# An antibody Fv against an ATP synthase delta/epsilon N-terminal domain

## The target and its site

The target was the N-terminal domain sequence of an ATP synthase F1 delta/epsilon subunit protein from Actinomycetaceae. The site lay mostly on β-strands, centred on S6–E20 with its R12–T13 loop, and extended to D57, P58 and the F70–V81 region.

Target sequence: MSKRLSIEVVNRTSTLWEGEADYVSIPALDGRLGVLPGRQPVLAVLNTGNVEVRGADPGGEVNISVSGGFASVDDDFVTVVVDEGTVI

Starting Fv: VH: QVHLVQSGSELKKPGASVKVSCKASGYTFTIYAMKWVRQAPGQGLEWMGWIDPDDGERAYAQGFTGRFVFSLDTSVDTAFLEISSLKTEDTGIYYCATNRDDEDFFLPYSFWLLDVWGRGTLVTVSS VL: QSVLTQPPSASGTPGQSVNISCSGSSSNKNIGFVYWYQQLPGTAPKLLIYRNDRRPSGVPDRFSGSKSDTSASLAISGLRSEDEADYYCATTDFSQNTLLFGGGTKLTVL

The predicted pose of the binder on its target:
């Protein structure tokens, strides 16, 4: 089918946002990490900033303010685990 | 292989209490929260909430914030559901459920995934 | 405040296809991934579909899921008598940090 990312933005026991999307930009310590479907596996430590999701279902364009944590990308699954975060 | 073993059926009178157990095996008990789901006779599934064995944090769905208590004994990898002041409408099957087995273990990313279920404990409340 | 609506029943004949719908409120944009569970008579629920359209190992590909906006569908092709069961959708309501189950659909295979 059409290529989509499967994304969750979570802390220990709650979901800040989850869904499918075309693209996500993640504020990694080494600079912003842009993710499209088909990206090679990566594990990144988060900087403080916004996770920016485009083409999101639900929400269309979604921004989540985060501080601390990490992101894992593998097989179009994106897991962003945050210490703190808020959907803007 | 993740496995959840629930205690046997219970027959109780209104006003009594019951404690249902759910013993986990095949994974490190503190990795996943234990979830609880109720099913009244002939009815659908109702989300009850969860307890996290890592730190004891717990949350109850609306309608389950009073007489229902989740608890743990981490020395024997067991979660409990206690229901006090039983009412006849508490009759139903109570399931525990958790995430996946450890063979596909990557970071827990679908907290709400109910992949492994106990067989359920029937609680009957009748005068 | 019930958010997930399923038809209470569905039916089909062996070899045919059936779709079971799952609808959320059009005013609530906080609905996450959709999950589907099968409950055979007298048994615990079994996960069929997770993250809208993914199948766990062991679930035949004649079961498929889809989601668009606040609506989701479970499609079952090549119906068999053993598919006679109750089917539940579930989703995360992340504004309430909770899981919601649909009311369930009883599928009869005639």
């Amino acid at each position: 089918m059409s290529k989509r990312l499967s994304i969750e933005v979570v802390n220990r026991t709650s979901t800040l946002w989850e869904g499918e999307a075309d693209y996500v930009s993640i504020p990694a310590l080494d600079g912003r990490l842009g993710v499209l479907p088909g990206r090679q596996p990566v594990l990144a430590v988060l900087n403080t900033g916004n996770v920016e999701v485009r083409g999101a279902d639900p929400g269309g364009e979604v921004n989540i303010s985060v501080s601390g944590g990490f992101a894992s990308v593998d097989d179009d699954f994106v897991t962003v685990v945050v210490d703190e975060g808020t959907v803007i | 292989q993740v496995h959840l073993v629930q205690s046997g059926s219970e027959l109780k009178k209104p006003g009594a209490s019951v404690k249902v157990s759910c013993k986990a095996s095949g994974y490190t008990f503190t990795i996943y929260a234990m979830k609880w789901v109720r099913q009244a006779p002939g009815q659908g599934l109702e989300w009850m909430g969860w307890i996290d064995p890592d730190d004891g944090e717990r949350a109850y769905a609306q309608g389950f914030t009073g007489r229902f208590v989740f608890s743990l004994d981490t020395s024997v990898d067991t979660a409990f559901l206690e229901i006090s002041s039983l009412k006849t409408e508490d009759t139903g099957i109570y399931y525990c459920a958790t995430n996946r087995d450890d063979e596909d273990f990557f970071l827990p990313y679908s907290f709400w995934l109910l992949d492994v279920w106990g067989r359920g404990t029937l609680v009957t409340v009748s005068s | 405040q019930s958010v997930l609506t399923q038809p209470p029943s569905a039916s089909g004949t062996p070899g045919q296809s059936v779709n079971i719908s799952c609808s959320g409120s059009s005013s609530n944009k906080n609905i996450g991934f959709v999950y589907w569970y099968q409950q055979l008579p007298g048994t615990a629920p079994k996960l069929l579909i997770y993250r809208n359209d993914r199948r766990p190992s062991g679930v035949p590909d004649r079961f498929s899921g889809s989601k668009s906006d606040t609506s989701a569908s479970l499609a079952i092709s090549g119906l068999r008598s053993e598919d006679e069961a109750d089917y539940y959708c579930a989703t995360t309501d992340f504004s309430q940090n909770t899981l919601l189950f649909g009311g369930g659909t009883k599928l009869t295979v005639l």

HC and LC denote the binder's heavy and light chains, each numbered sequentially. All structures and outcomes came from computational prediction, not from an assay. Each variant was made from, and compared with, the parent, meaning the best design up to that point.

## The light-chain loops and CDR-H3

LC G32A/R51N appeared to hurt predicted binding severely, and the variant could not be placed reliably on the target. In the parent, LC R51 of CDR-L2 formed a salt bridge with target E8, hydrogen-bonded to S6 and lay against F77. Asparagine lacks both its charge and its reach. LC G32 of CDR-L1 only grazed target E18, but an added methyl group could also have disturbed that loop.

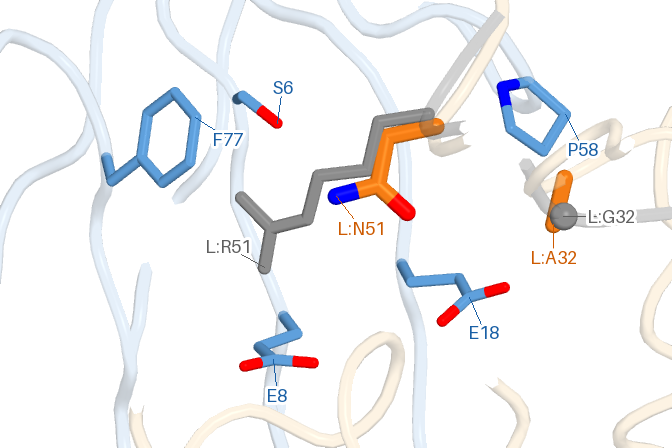
LC R51N/G32A overlaid on the parent's pose near target S6, E8, E18 and F77, with old side chains in gray, new ones in orange and target residues in blue. Each close-up shows one of several predicted models, with close polar atoms joined by dashes; the text goes by what most predictions agree on, which may be fewer bonds.

With HC Y109H/LC F33D, the binder ended up far worse in the prediction, with no dependable pose. HC Y109 of CDR-H3 had rested on target T79. LC F33 of CDR-L1 had covered target S6, E18 and G19 while its backbone hydrogen-bonded to E18. Aspartate removed that ring and would bring negative charge to an already acidic strand, a plausible contributor to the loss.

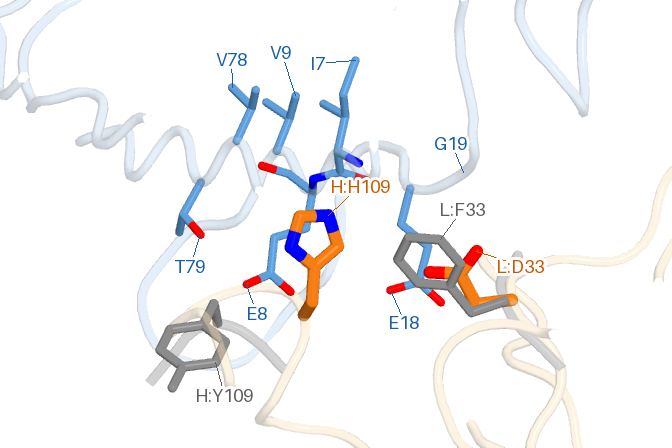
LC F33D and HC Y109H overlaid on the parent's pose near target E8, E18, G19 and T79.

HC Y109L/F111L with LC F94Y gave a much worse predicted binder, again without a trustworthy pose. The two CDR-H3 rings had contacted target T79 and T13, respectively, and LC F94 of CDR-L3 had lain across target T15, W17 and P58. The leucines gave up flat aromatic surface and the tyrosine added a hydroxyl that might not have fitted, but their effects could not be separated.

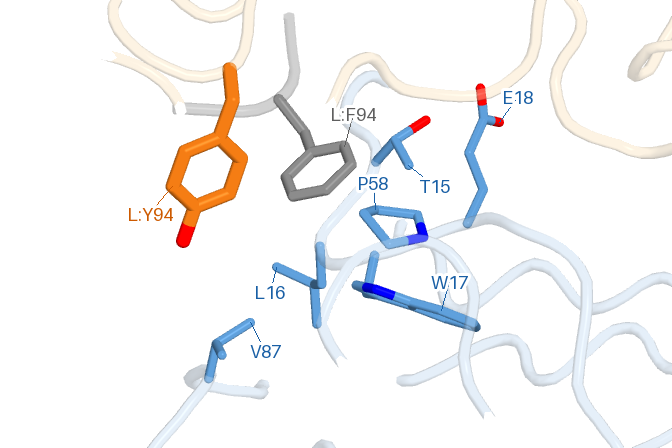
LC F94Y overlaid on the parent's pose near target T15, L16, W17 and P58.

HC F111T/LC F94L made the Fv bind far worse in the model, leaving no credible complex. The pair removed the rings that met target T13 and the T15/W17/P58 patch. Leucine kept LC position 94 hydrophobic, but may have covered the strand less well than phenylalanine.

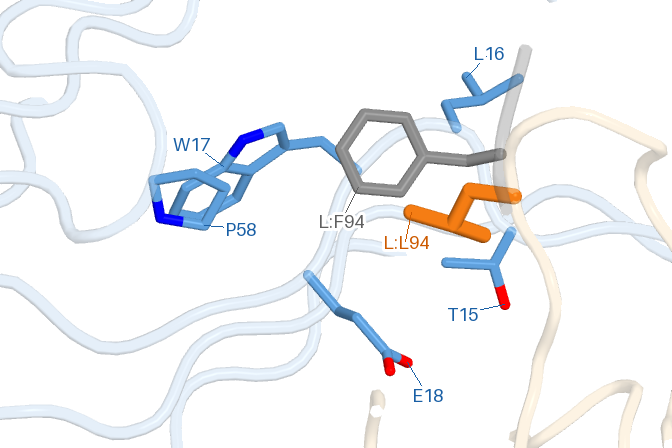
LC F94L beside target T15, L16, W17, E18 and P58.

## Around the R12–T13 loop

Upon HC D54E with LC I31Y/N97Q, the complex was predicted to form more readily. HC D54 of CDR-H2 had only brushed target R12, whereas the longer glutamate lay against it and formed a salt bridge. LC Q97 of CDR-L3 kept the contact with target S14 and the hydrogen bond to the T15 backbone, but lost the one to T13. LC position 31 remained marginal to target P58, and HC F106 gained contact with target L43. The salt bridge was a plausible, though not isolated, source of the gain. This variant became the parent.

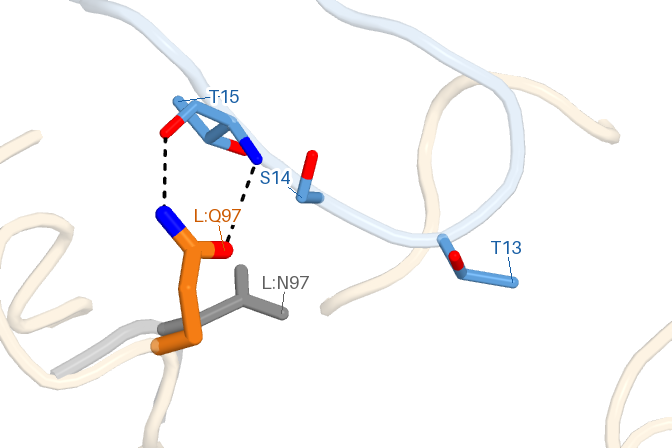
LC N97Q beside target T13, S14 and T15.

Carrying HC Y109F/F111L and LC F33I, the Fv was expected to bind much less strongly. The pose shifted. In this parent HC Y109 touched target V10, R12 and V81, of which phenylalanine kept only V81, while HC L111 still met T13. LC I33 left target E18 and G19 for F77, losing the backbone hydrogen bond. New contacts, including a salt bridge from LC K29 to target D57, evidently did not compensate.

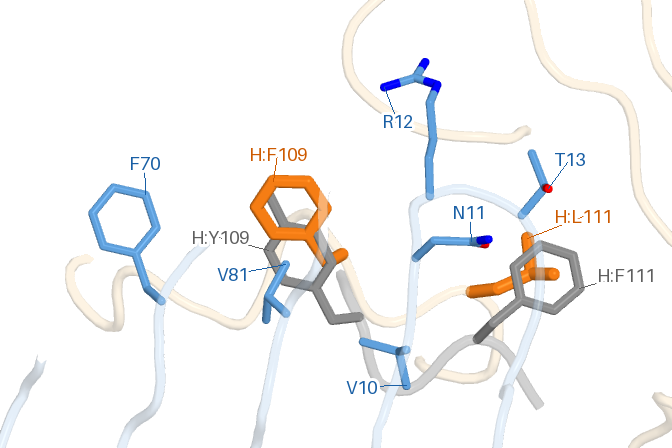
HC Y109F/F111L near target V10, R12, T13, F70 and V81.

HC F111W/LC R51Q seemed to hurt modelled binding badly, and no reliable pose emerged. Glutamine could not reproduce the salt bridge from LC R51 to target E8, and the larger tryptophan may have crowded target T13.

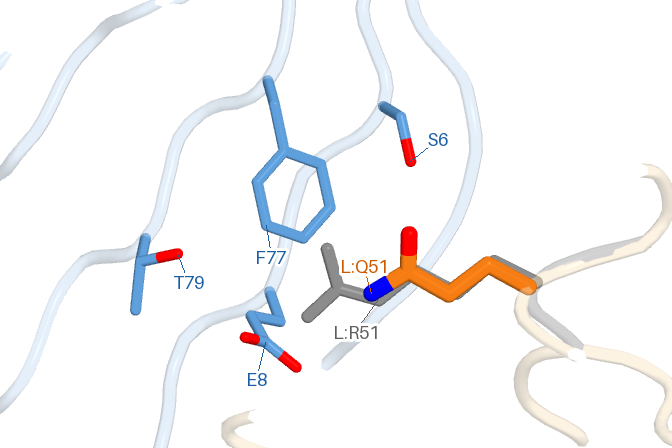
LC R51Q overlaid on the parent's pose near target S6, E8, F77 and T79.

As for HC E54Q/F111I with LC F94R, predicted binding was far worse and the placement uncertain. Glutamine removed the charge paired with target R12, and isoleucine replaced the ring on target T13. Arginine put a flexible, charged chain where LC F94 had covered target T15, W17 and E18. Any attraction to E18 was apparently insufficient.

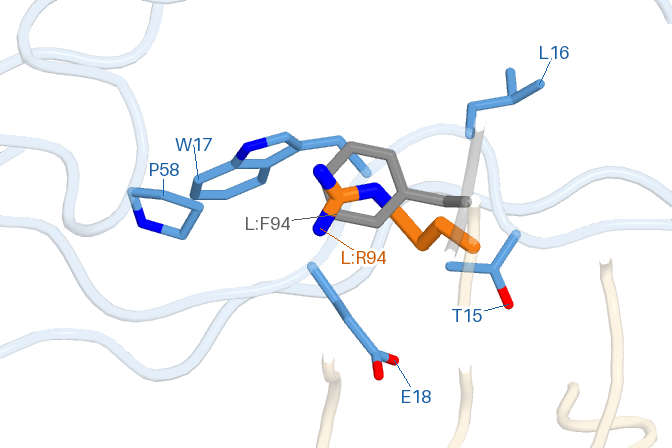
LC F94R beside target T15, L16, W17, E18 and P58.

HC F111E/LC Y31E produced a far worse binder in the calculation, with no settled pose. The mutations replaced rings on target T13 and at the fringe of P58 with carboxylates. Added negative charge probably suited this acid-rich site poorly.

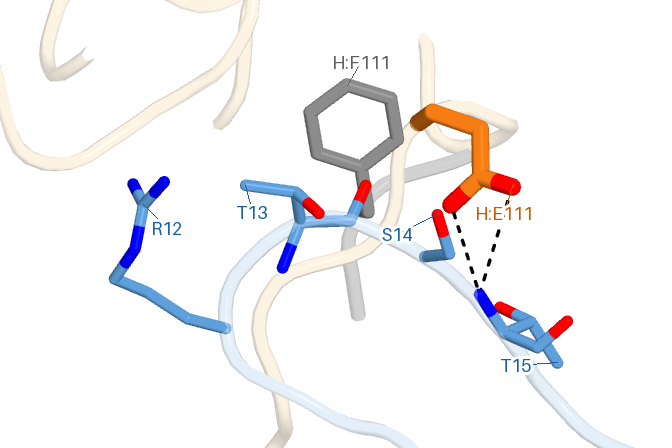
HC F111E near target R12, T13, S14 and T15.

HC D52E/LC F33V made predicted binding much worse and also left the pose unresolved. HC D52 of CDR-H2 already formed a salt bridge with target R12, so extra length may have spoiled the geometry. Valine offered far less surface than LC F33 had laid over target E18 and G19.

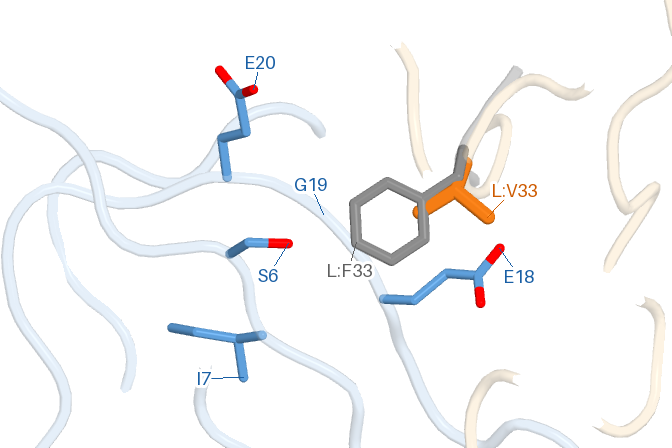
LC F33V overlaid on the parent's pose near target S6, I7, E18, G19 and E20.

## The strands bearing E8, E18 and T79

Upon HC F111T/W112R, the modelled complex formed far more readily. HC F111 had rested on target T13, whereas threonine hydrogen-bonded to E8. HC W112 had hydrogen-bonded to target T15, but arginine found no stable partner. Elsewhere, LC Y35 gained a hydrogen bond to target E18, LC R51 gained one to T79, and LC F94 reached L16. LC Q97 lost its bond to the target T15 backbone, and an unfavorable approach of LC D53 to target E20 disappeared.

Removing two bulky rings may have let the light chain seat more closely. HC F111T had earlier accompanied a large loss, in another parent and alongside LC F94L, so the gain could be assigned only to the pair in this background. This variant became the parent.

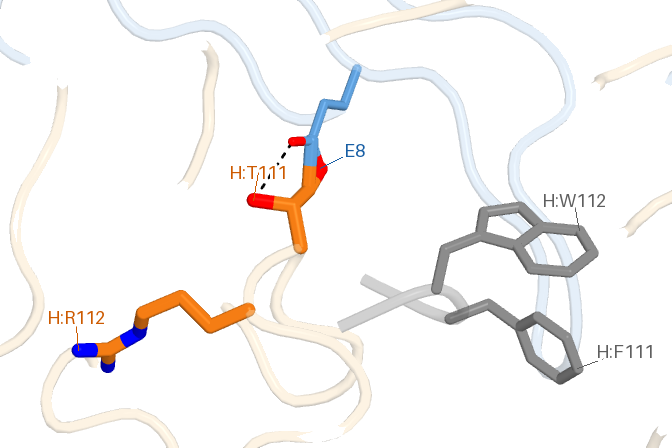
HC F111T/W112R near target E8, with the earlier binder overlaid on the new pose.

With HC F106T and LC Y31S/R51H, the Fv was predicted to bind much less strongly. LC H51 kept contact with target F77 but lost the E8 salt bridge and the hydrogen bonds to S6 and T79, consistent with its shorter, mostly neutral side chain. HC T106 in CDR-H3 lost target L43, while LC position 31 stayed peripheral.

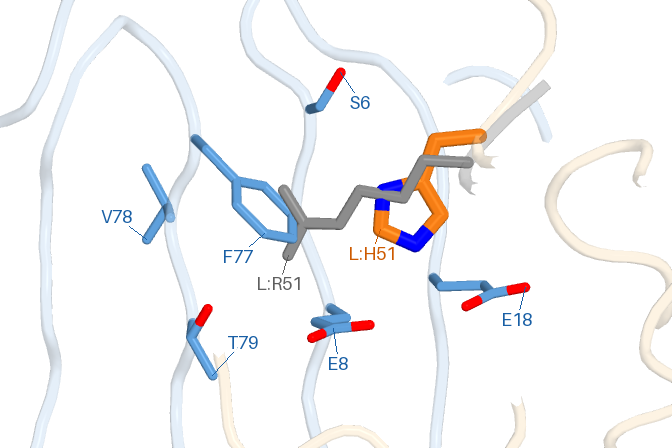
LC R51H among target S6, E8, F77, V78 and T79.

HC F106N/Y109T with LC Q97Y appeared to hurt computed binding greatly. The small polar replacements in CDR-H3 lost hydrophobic contacts with target L43 and V81. LC Y97 gave up the hydrogen bond to target S14 and only skimmed L16 and V87. The pose moved, breaking the bonds from HC T111 to target E8 and from LC R51 to S6, as well as the contact of LC R54 with F77.

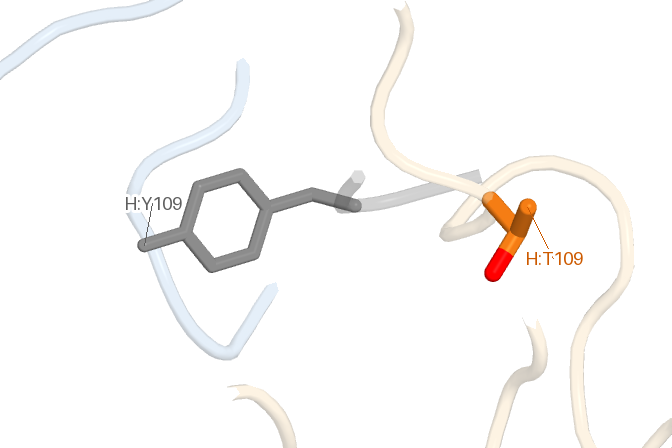
HC Y109T, with the earlier binder overlaid on the new pose and no target residue near enough to be drawn.

## CDR-H1, CDR-L1 and their neighbors

With HC Y32M and LC G32M/Y35V, the binder ended up far worse in the model and could not be positioned with confidence. Valine could not supply the hydrogen bond from LC Y35 to target E18. Methionine at LC position 32 may have crowded the same strand, while HC Y32 of CDR-H1 had only skirted target R12.

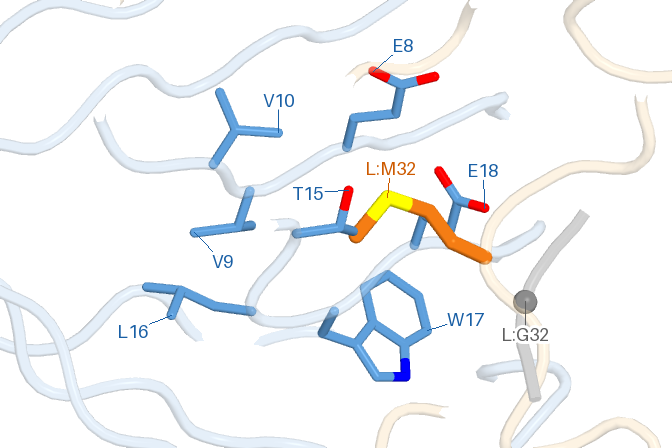
LC G32M overlaid on the parent's pose near target E8, V10, T15, W17 and E18.

HC Y109E with LC Y35K/F94G gave a much worse predicted binder in a shifted pose. LC K35 exchanged the hydrogen bond to target E18 for a salt bridge, but glycine abandoned the contacts of LC F94 along target T15–E18. HC E109 left target V81 and sat near the like-charged E8. HC T111 lost its bond to target E8, and LC R51 lost its S6 bond and its packing against E8. Lost surface and repulsion probably outweighed the new ion pair.

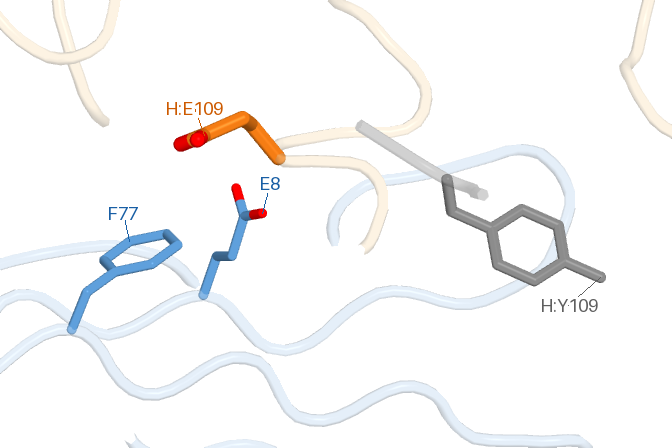
HC Y109E near target E8 and F77, with the earlier binder overlaid on the new pose.

HC Y32F/E103D/S110T made the Fv bind the target better in the prediction. HC F32 settled against target R12, which tyrosine had only grazed, perhaps because losing the hydroxyl allowed a closer approach. In CDR-H3, position 103 had no stable contact before or after, and T110 newly brushed target T79. The contacts did not reveal whether these two mutations helped. All three were retained.

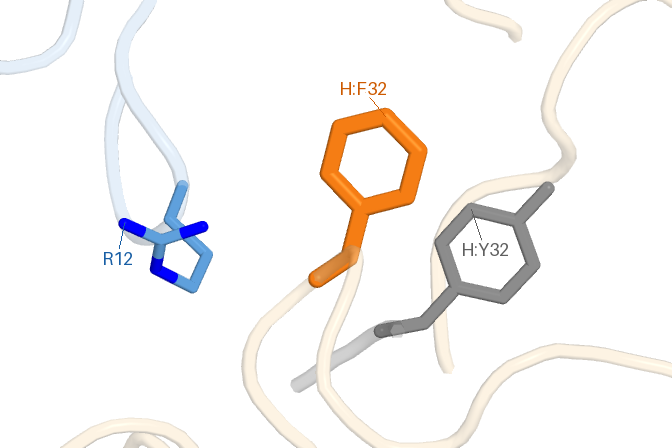
HC Y32F beside target R12.

## What the target asks of a binder

That variant was the overall best, with a confidently modelled interface and far better predicted binding than the starting Fv. It carried HC Y32F/D54E/E103D/S110T/F111T/W112R and LC I31Y/N97Q.

Final Fv: VH: QVHLVQSGSELKKPGASVKVSCKASGYTFTIFAMKWVRQAPGQGLEWMGWIDPEDGERAYAQGFTGRFVFSLDTSVDTAFLEISSLKTEDTGIYYCATNRDDDDFFLPYTTRLLDVWGRGTLVTVSS VL: QSVLTQPPSASGTPGQSVNISCSGSSSNKNYGFVYWYQQLPGTAPKLLIYRNDRRPSGVPDRFSGSKSDTSASLAISGLRSEDEADYYCATTDFSQQTLLFGGGTKLTVL

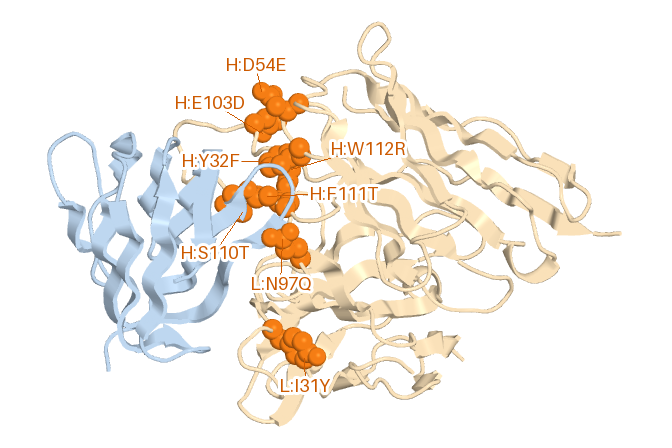
The final complex, with the target in pale blue, the binder in pale orange and side chains that differ from the start as orange spheres.

The predictions favored a long, positive side chain at LC position 51, where arginine paired with target E8 and hydrogen-bonded to S6, T79 and the V78 backbone. They favored aromatic rings along the strands: LC F33 on target I7, E18 and G19, LC F94 across T15–E18, and HC Y109 on F70, T79 and V81. Target E18 suited hydrogen-bond donors such as LC Y35 and T92.

Target R12 was best served by nearby acids and a ring. In the final model HC D52 made the salt bridge, HC E54 and F32 packed against the arginine, and HC W50 met the adjacent T13. A small polar residue at HC position 111 was favored together with arginine at 112, although the threonine's bond to target E8 was not evident in the final model.

The predictions argued against replacing LC R51, LC F33, LC Y35, LC F94, HC F106 or HC Y109, enlarging LC G32, or adding acids near target E8 and E18. Because every variant combined mutations, these preferences remain inferences about individual positions.